# Redesigning a minibinder for a putative pterin-4-alpha-carbinolamine dehydratase

Target, from Rhodospirillales: MTPQAPTMQELAGKTCEPCRGGIPPMDRAMASSYLVQVPGWALKEDPDRIERDFKFPDFVQAQAFANQVGDLCEAEGHHAEIRFGWGHCSVAFWTHKIRGLHENDFVMAAKVNGLAEAPSVPASVGTSPPPYVQGA

Starting binder, 82 residues: GNTYRDGDLEVEKDPERKVFTLRYRDEDGRYVDVPQEIPESDLLESSVIIAFLARENGEERILRYRIRRTGEDSVRIERVDQ

The two are predicted to dock like this:
């Protein structure tokens, strides 16, 4: 079987489209084609959803990542369930209106993977430089 | 101890990080890392399905495995696209 889902780069470049419902969720074969494009994510059942756990050295870094994911979700209008604690942040996506998986869920997973690969927290728009790079 | 195998997929428990890591032995006998890590907590409530690309019989295929807990210290690994 040839993978036919968009690549991770293509997914990350998309915008989430509003889902009105009334369509079936992705079946497992289609979801698997998308999963291989978003490394690190796995499928959980009932409802079908995708999830990845991200590891960090401490609580503060896990919290910072959770906040970045939250900001991304707000910007895209498609929201994750986010859980974090000391050393970890778990992120899950599914589309509630169809009770399962939609391309939007994988668009978001690709974008979250992009956040995890960034070396630092992006500076806020219209504010001072990131604090971690400031000297005395 | 901390390693479970079903066919070509190997699942290893990392008790310090409280995750399972995975690797797959391809048709050439080489182990490749599977990019998913499964928190131990994910298996307390349900199974987890992973999907990854691997070469099988000269073809690149999407392989799917279900991993579930079957006891206090055991897991079951089932290929689901056979």

The site spans a target helix carrying S32, L35 and V36, a loop around G40, and strands bearing L43, K44, E51, D53 and K55. Binder strand 5 pairs with the backbone of target L43, while strands 5 and 6 cover the helix.

All structures and binding changes here are computed, and none has been measured. Each design makes two replacements in the parent, the best binder so far.

## 1. I49L/V75I

Is I49L/V75I predicted to outperform the parent?

Result: No, they are on par, so the parent stays. Leucine at 49 keeps the backbone hydrogen bond and packing with target L43 but loses contact with target E45. The binder's own E45 gains a salt bridge to target K44, perhaps compensating. Position 75 makes no lasting contact.

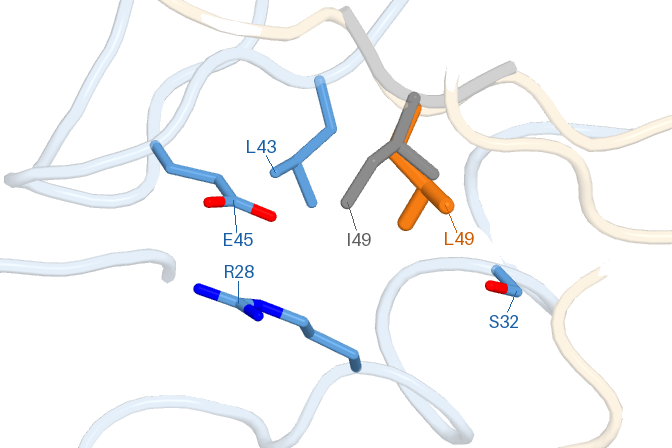
I49L beside target L43 and E45, with the old side chain gray, the new one orange and target residues blue. Dashes in these pictures mark polar contacts in a single prediction; some don't hold up in repeat predictions, and the text doesn't count them.

## 2. A51H/F52I

Can A51H/F52I be expected to benefit binding?

Result: No, it is strongly detrimental, with no reliable pose. In the parent, A51 nestles against target S32 and L35, while F52 only grazes target V36. Histidine may be too bulky for alanine's spot, though F52I could contribute.

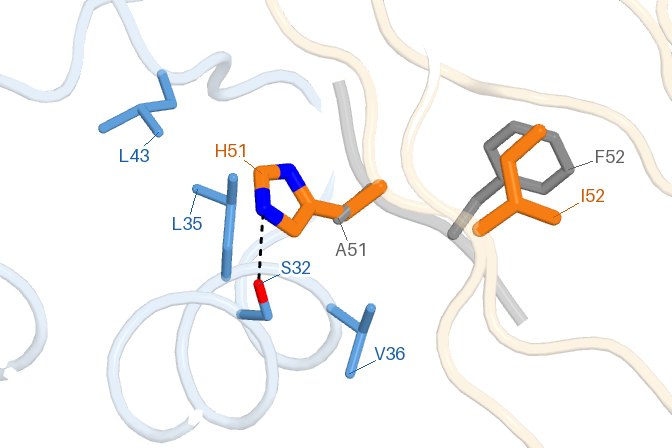
A51H/F52I with target S32, L35 and V36.

## 3. P39N/D42E

Which is predicted to bind more strongly, P39N/D42E or the parent?

Result: The parent. Asparagine at loop position 39 adds hydrogen bonds to target D53 and K55. But helix position 42 trades its packing and salt bridge with target K44 for a backbone hydrogen bond. The longer acid may fit poorly here.

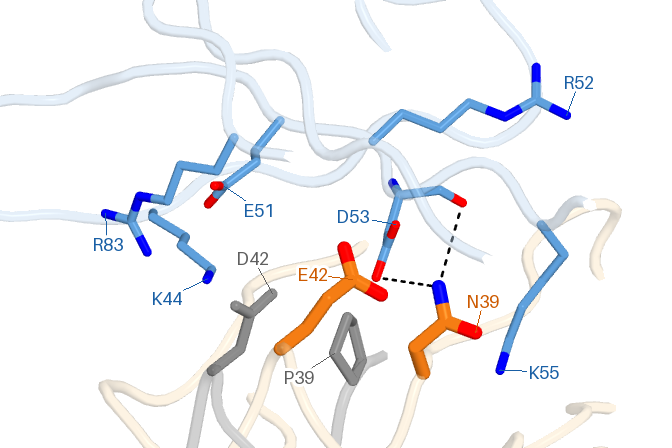
P39N/D42E with target K44, E51, D53 and K55.

## 4. R17E/Q36V

Would R17E/Q36V strengthen the modelled grip?

Result: Yes, and it becomes the parent. R17 barely reaches target K55, a like charge, whereas glutamate forms a salt bridge with it, as binder E37 now does too. Valine at 36 gives up a hydrogen bond to target W41's backbone but still rests on G40, and neighbouring binder P35 gains a backbone bond to that glycine. Either loop replacement could be responsible.

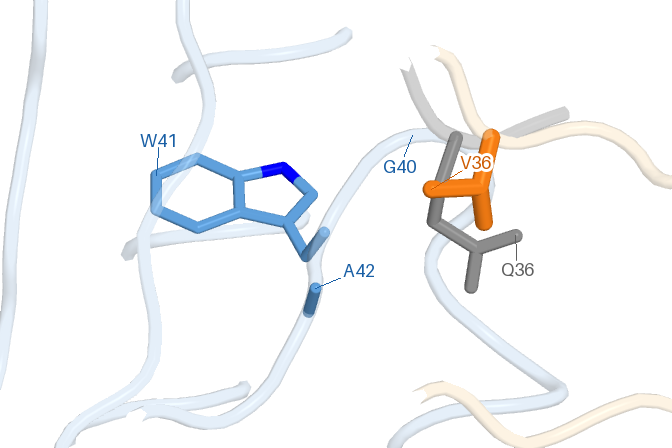
Q36V with target G40, W41 and A42.

## 5. I49K/I50V

Does I49K/I50V raise predicted binding?

Result: It lowers it. Lysine at 49 forms salt bridges with target E45 and D46, but its backbone pairs with E45 instead of L43, and the binder docks differently. Position 50 touches only lightly either way. The new charge pairs apparently cannot replace the original strand pairing and hydrophobic packing.

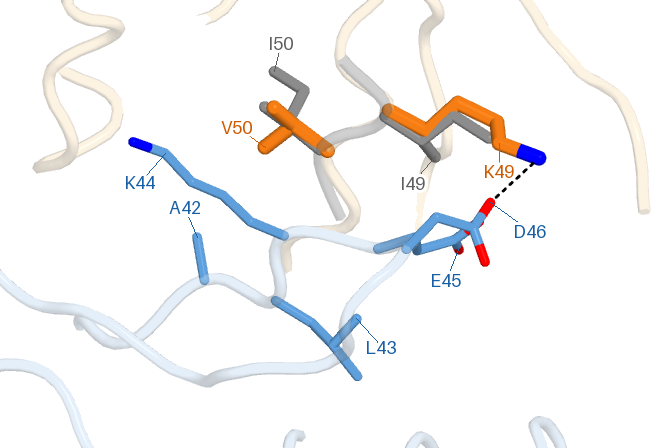
I49K/I50V with target L43, E45 and D46, the old binder laid onto the new pose.

## 6. E17Y/P35R

Is E17Y/P35R expected to outperform the parent?

Result: No, it underperforms. Tyrosine cannot keep the salt bridge to target K55. Arginine at 35 leaves target P39 and G40 for Q134 and G135 near the target's C-terminus. The pose shifts, and binder V36 and D42 lose their holds on target G40 and K44.

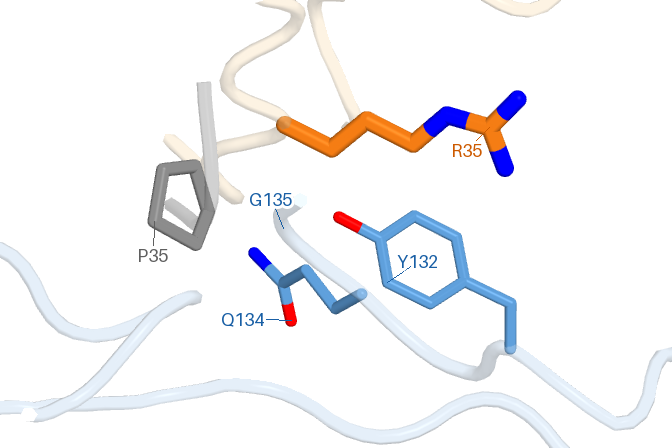
P35R with target Q134 and G135, the old binder laid onto the new pose.

## 7. P39S/D42S

Can P39S/D42S be regarded as beneficial in the model?

Result: Yes, and it is carried forward. S39 adds a hydrogen bond to target D53. S42 swaps the salt bridge with target K44 for a backbone hydrogen bond and removes a negative charge beside target E51. Design 3 makes similar bonds yet fares worse, so the serines' small size or the lost charge may be what matters.

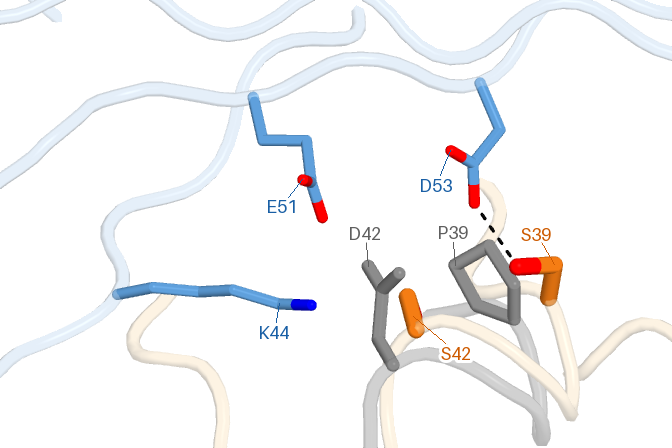
P39S/D42S with target K44, E51 and D53.

## 8. V32P/I50M

Between V32P/I50M and the parent, which is predicted to bind better?

Result: The parent. Methionine at 50 sits more fully against target A42, but binder P35 loses its backbone bond to target G40. Position 32 has no lasting target contact, but proline there may distort strand 4, just ahead of the P35 loop.

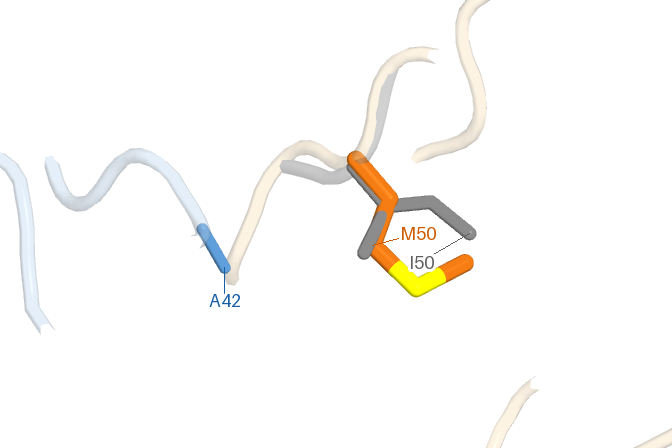
I50M with target A42.

## 9. V19L/I49V

Would V19L/I49V tighten the predicted grip?

Result: No, it weakens it. Leucine at 19, in strand 3, gains packing on target K55. Valine at 49 holds target L43 but no longer reaches target E45. Leucine loses the same contact in design 1 without penalty, so that alone does not explain the drop.

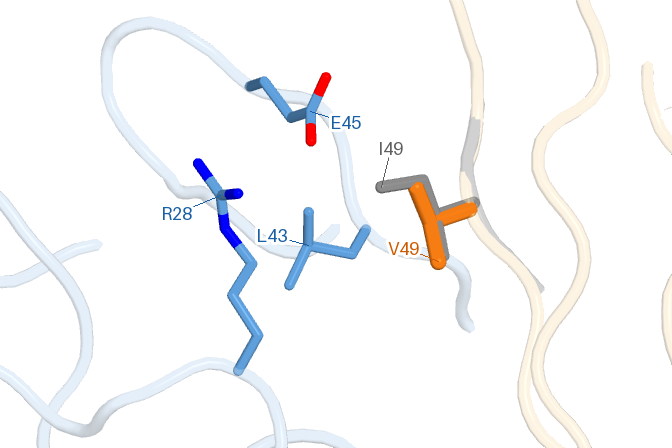
I49V with target L43 and E45.

## 10. S46L/L53A

Does S46L/L53A raise computed binding?

Result: It lowers it sharply. L53, in strand 5, lies against target V36, which alanine scarcely reaches. Loop position 46 is marginal before and after, and binder S42 gains a hydrogen bond to target D53. Lost hydrophobic cover on the helix is the likelier cause.

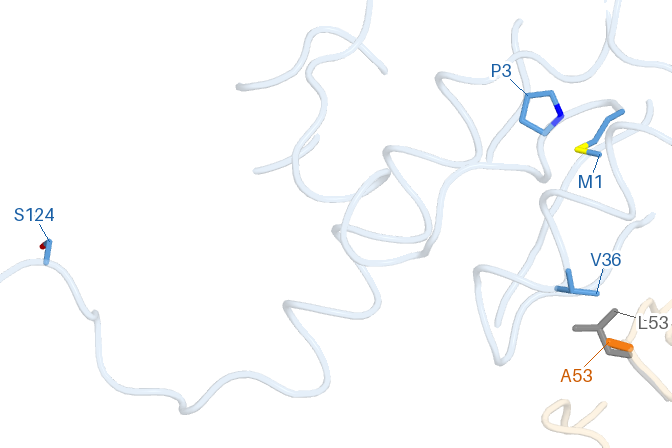
L53A with target P3 and V36.

## 11. E17G/I62W

Does E17G/I62W outperform the parent in the model?

Result: No, it does far worse, and its placement is uncertain. Glycine removes the acid that pairs with target K55. I62, in strand 6, fits against target S32, S33 and V36, where tryptophan may be too large.

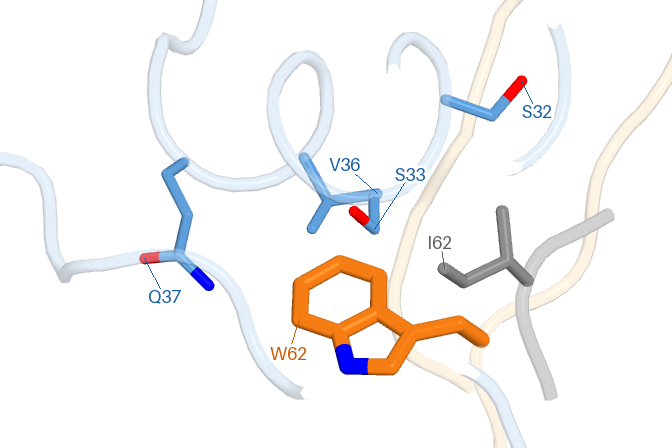
I62W with target S32, S33 and V36.

## 12. S46P/L53Y

Is S46P/L53Y predicted to be beneficial?

Result: No, it is highly detrimental. Tyrosine still contacts target V36, position 46 loses only faint contacts, and binder S42 again bonds to target D53. These contacts do not explain so large a fall. Tyrosine may fit less well than leucine, or proline may strain the loop.

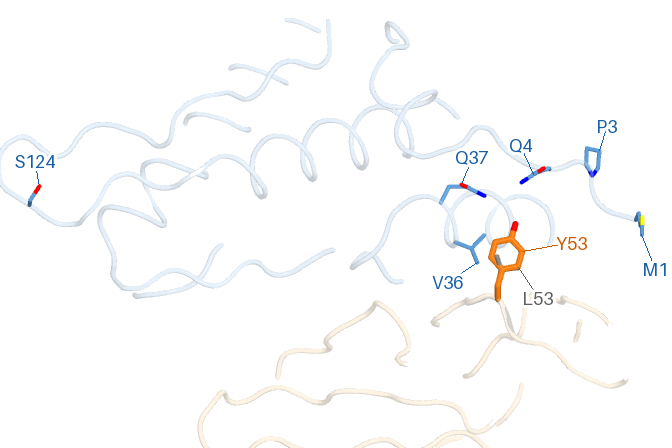
L53Y with target P3, V36 and Q37.

## 13. A51E/Q82N

How does A51E/Q82N rank against the parent in predicted binding?

Result: The parent is far stronger, and the variant has no dependable pose. Terminal Q82 only brushes target R28, so suspicion falls on the larger, charged side chain at 51, facing target S32 and L35.

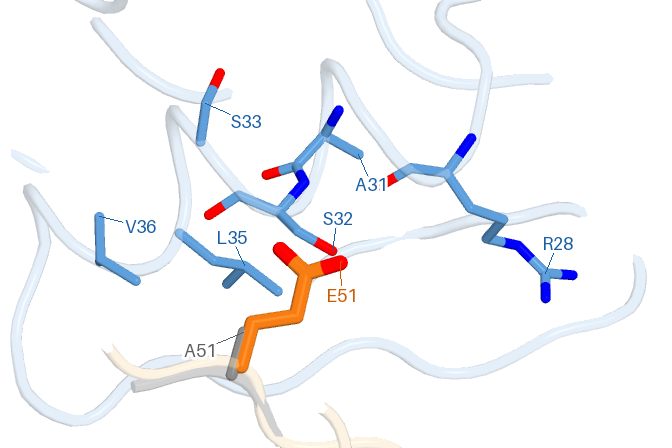
A51E with target S32 and L35, the variant laid onto the earlier design's pose.

## 14. A51E/R64F

Would A51E/R64F strengthen the computed grip?

Result: No, it weakens it greatly. The binder docks differently, with its E51 bonding to target F84 and H88. Position 64 loses its hydrogen bond and packing with target S32 and just skims target R83. Every design that enlarges A51 fares far worse, suggesting little room there.

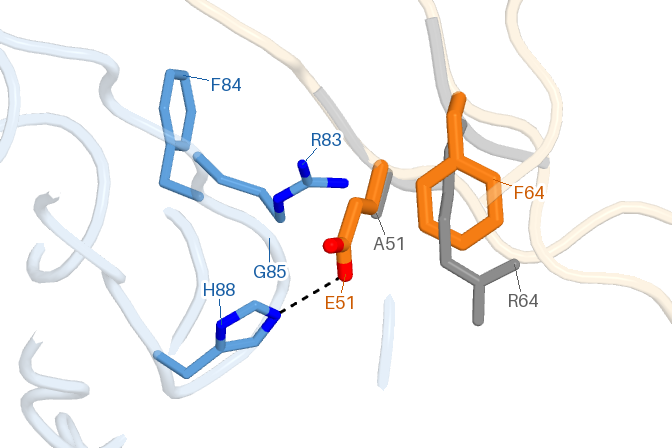
A51E/R64F with target R83, F84 and H88, the old binder laid onto the new pose.

## 15. S47M/E60D

Does S47M/E60D increase predicted binding?

Result: It reduces it. Methionine at loop position 47 turns a light touch on target E45 into packing, while position 60 loses a faint contact with target M1. Binder E45 now lies near target E51, and that repulsion may outweigh the gain.

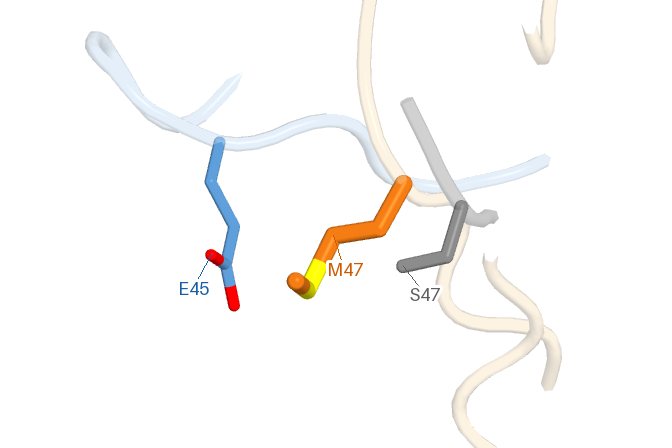
S47M with target E45.

## 16. K13F/S47P

Is K13F/S47P predicted to beat the parent?

Result: Yes, and it is kept. Position 13, in strand 2, stays off the target, and proline at 47 only grazes target L43 and K44. Binder S42 gains a hydrogen bond to target E51. Proline may stiffen the loop leading into strand 5, but the contacts cannot assign credit.

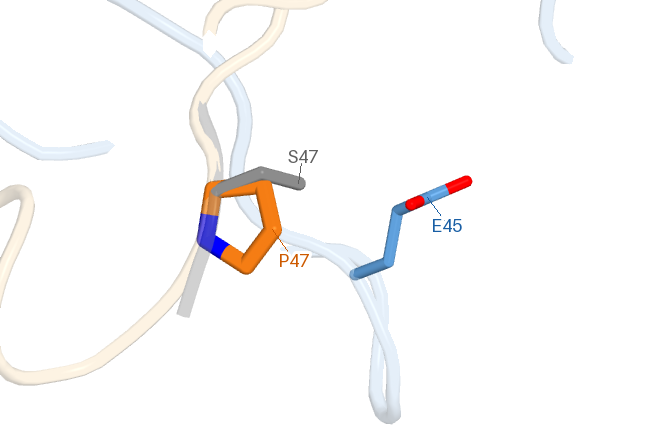
S47P with target E45.

## 17. R64S/S74E

Can R64S/S74E be expected to help binding?

Result: Yes, it is beneficial and is retained. R64, in strand 6, lies against target R28 and S32 and hydrogen-bonds to the serine, whereas S64 hardly touches S32. Position 74 stays clear of the target. Removing a positive charge beside target R28 may be worth more than the lost contacts, though S74E could also contribute.

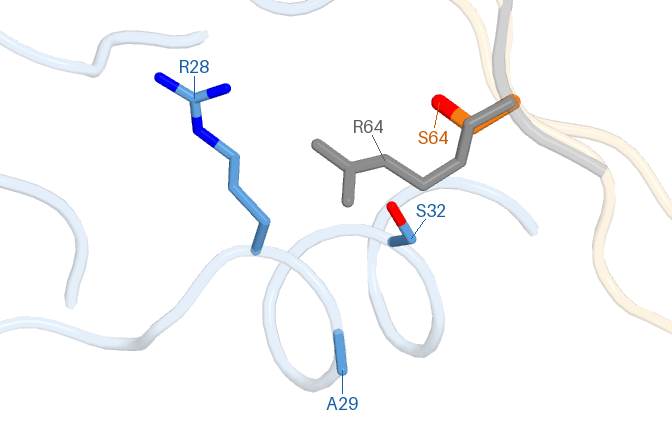
R64S with target R28, A29 and S32.

## The resulting binder

Design 17 is the best overall, carrying R17E/Q36V, P39S/D42S, K13F/S47P and R64S/S74E. It is predicted to bind far better than the start, with a confidently modelled interface.

Its sequence: GNTYRDGDLEVEFDPEEKVFTLRYRDEDGRYVDVPVEISESSLLESPVIIAFLARENGEERILSYRIRRTGEDEVRIERVDQ

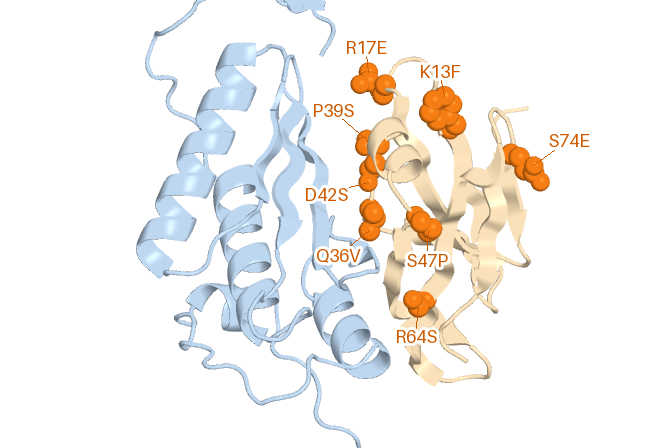
The final complex, with the target pale blue, the binder pale orange and side chains that differ from the start as orange spheres.

## What this target wants

The predictions favor keeping the hydrophobic core, although paired replacements make each position's role an inference. Binder I49 pairs with target L43, and leucine appears tolerable there. Against the target helix, the binder does best with tiny A51 and medium aliphatic side chains at L53 and I62.

Around that core, the predictions favor an acid at binder 17 for target K55, and P35 and V36 against the target's G40 loop. Small, neutral serines at 39 and 42 suit target D53, E51 and K44. Binder E45 pairs with target K44 and R83, and binder R66 with target E45. The best design also has proline at 47 and serine at 64.

The models argue against bulk at binder 51 or 62, charge at 49 or 51, alanine or tyrosine at 53, and changes that break P35's backbone bond to target G40. Extra contacts alone are a poor guide: several designs gain them and still fall in predicted binding.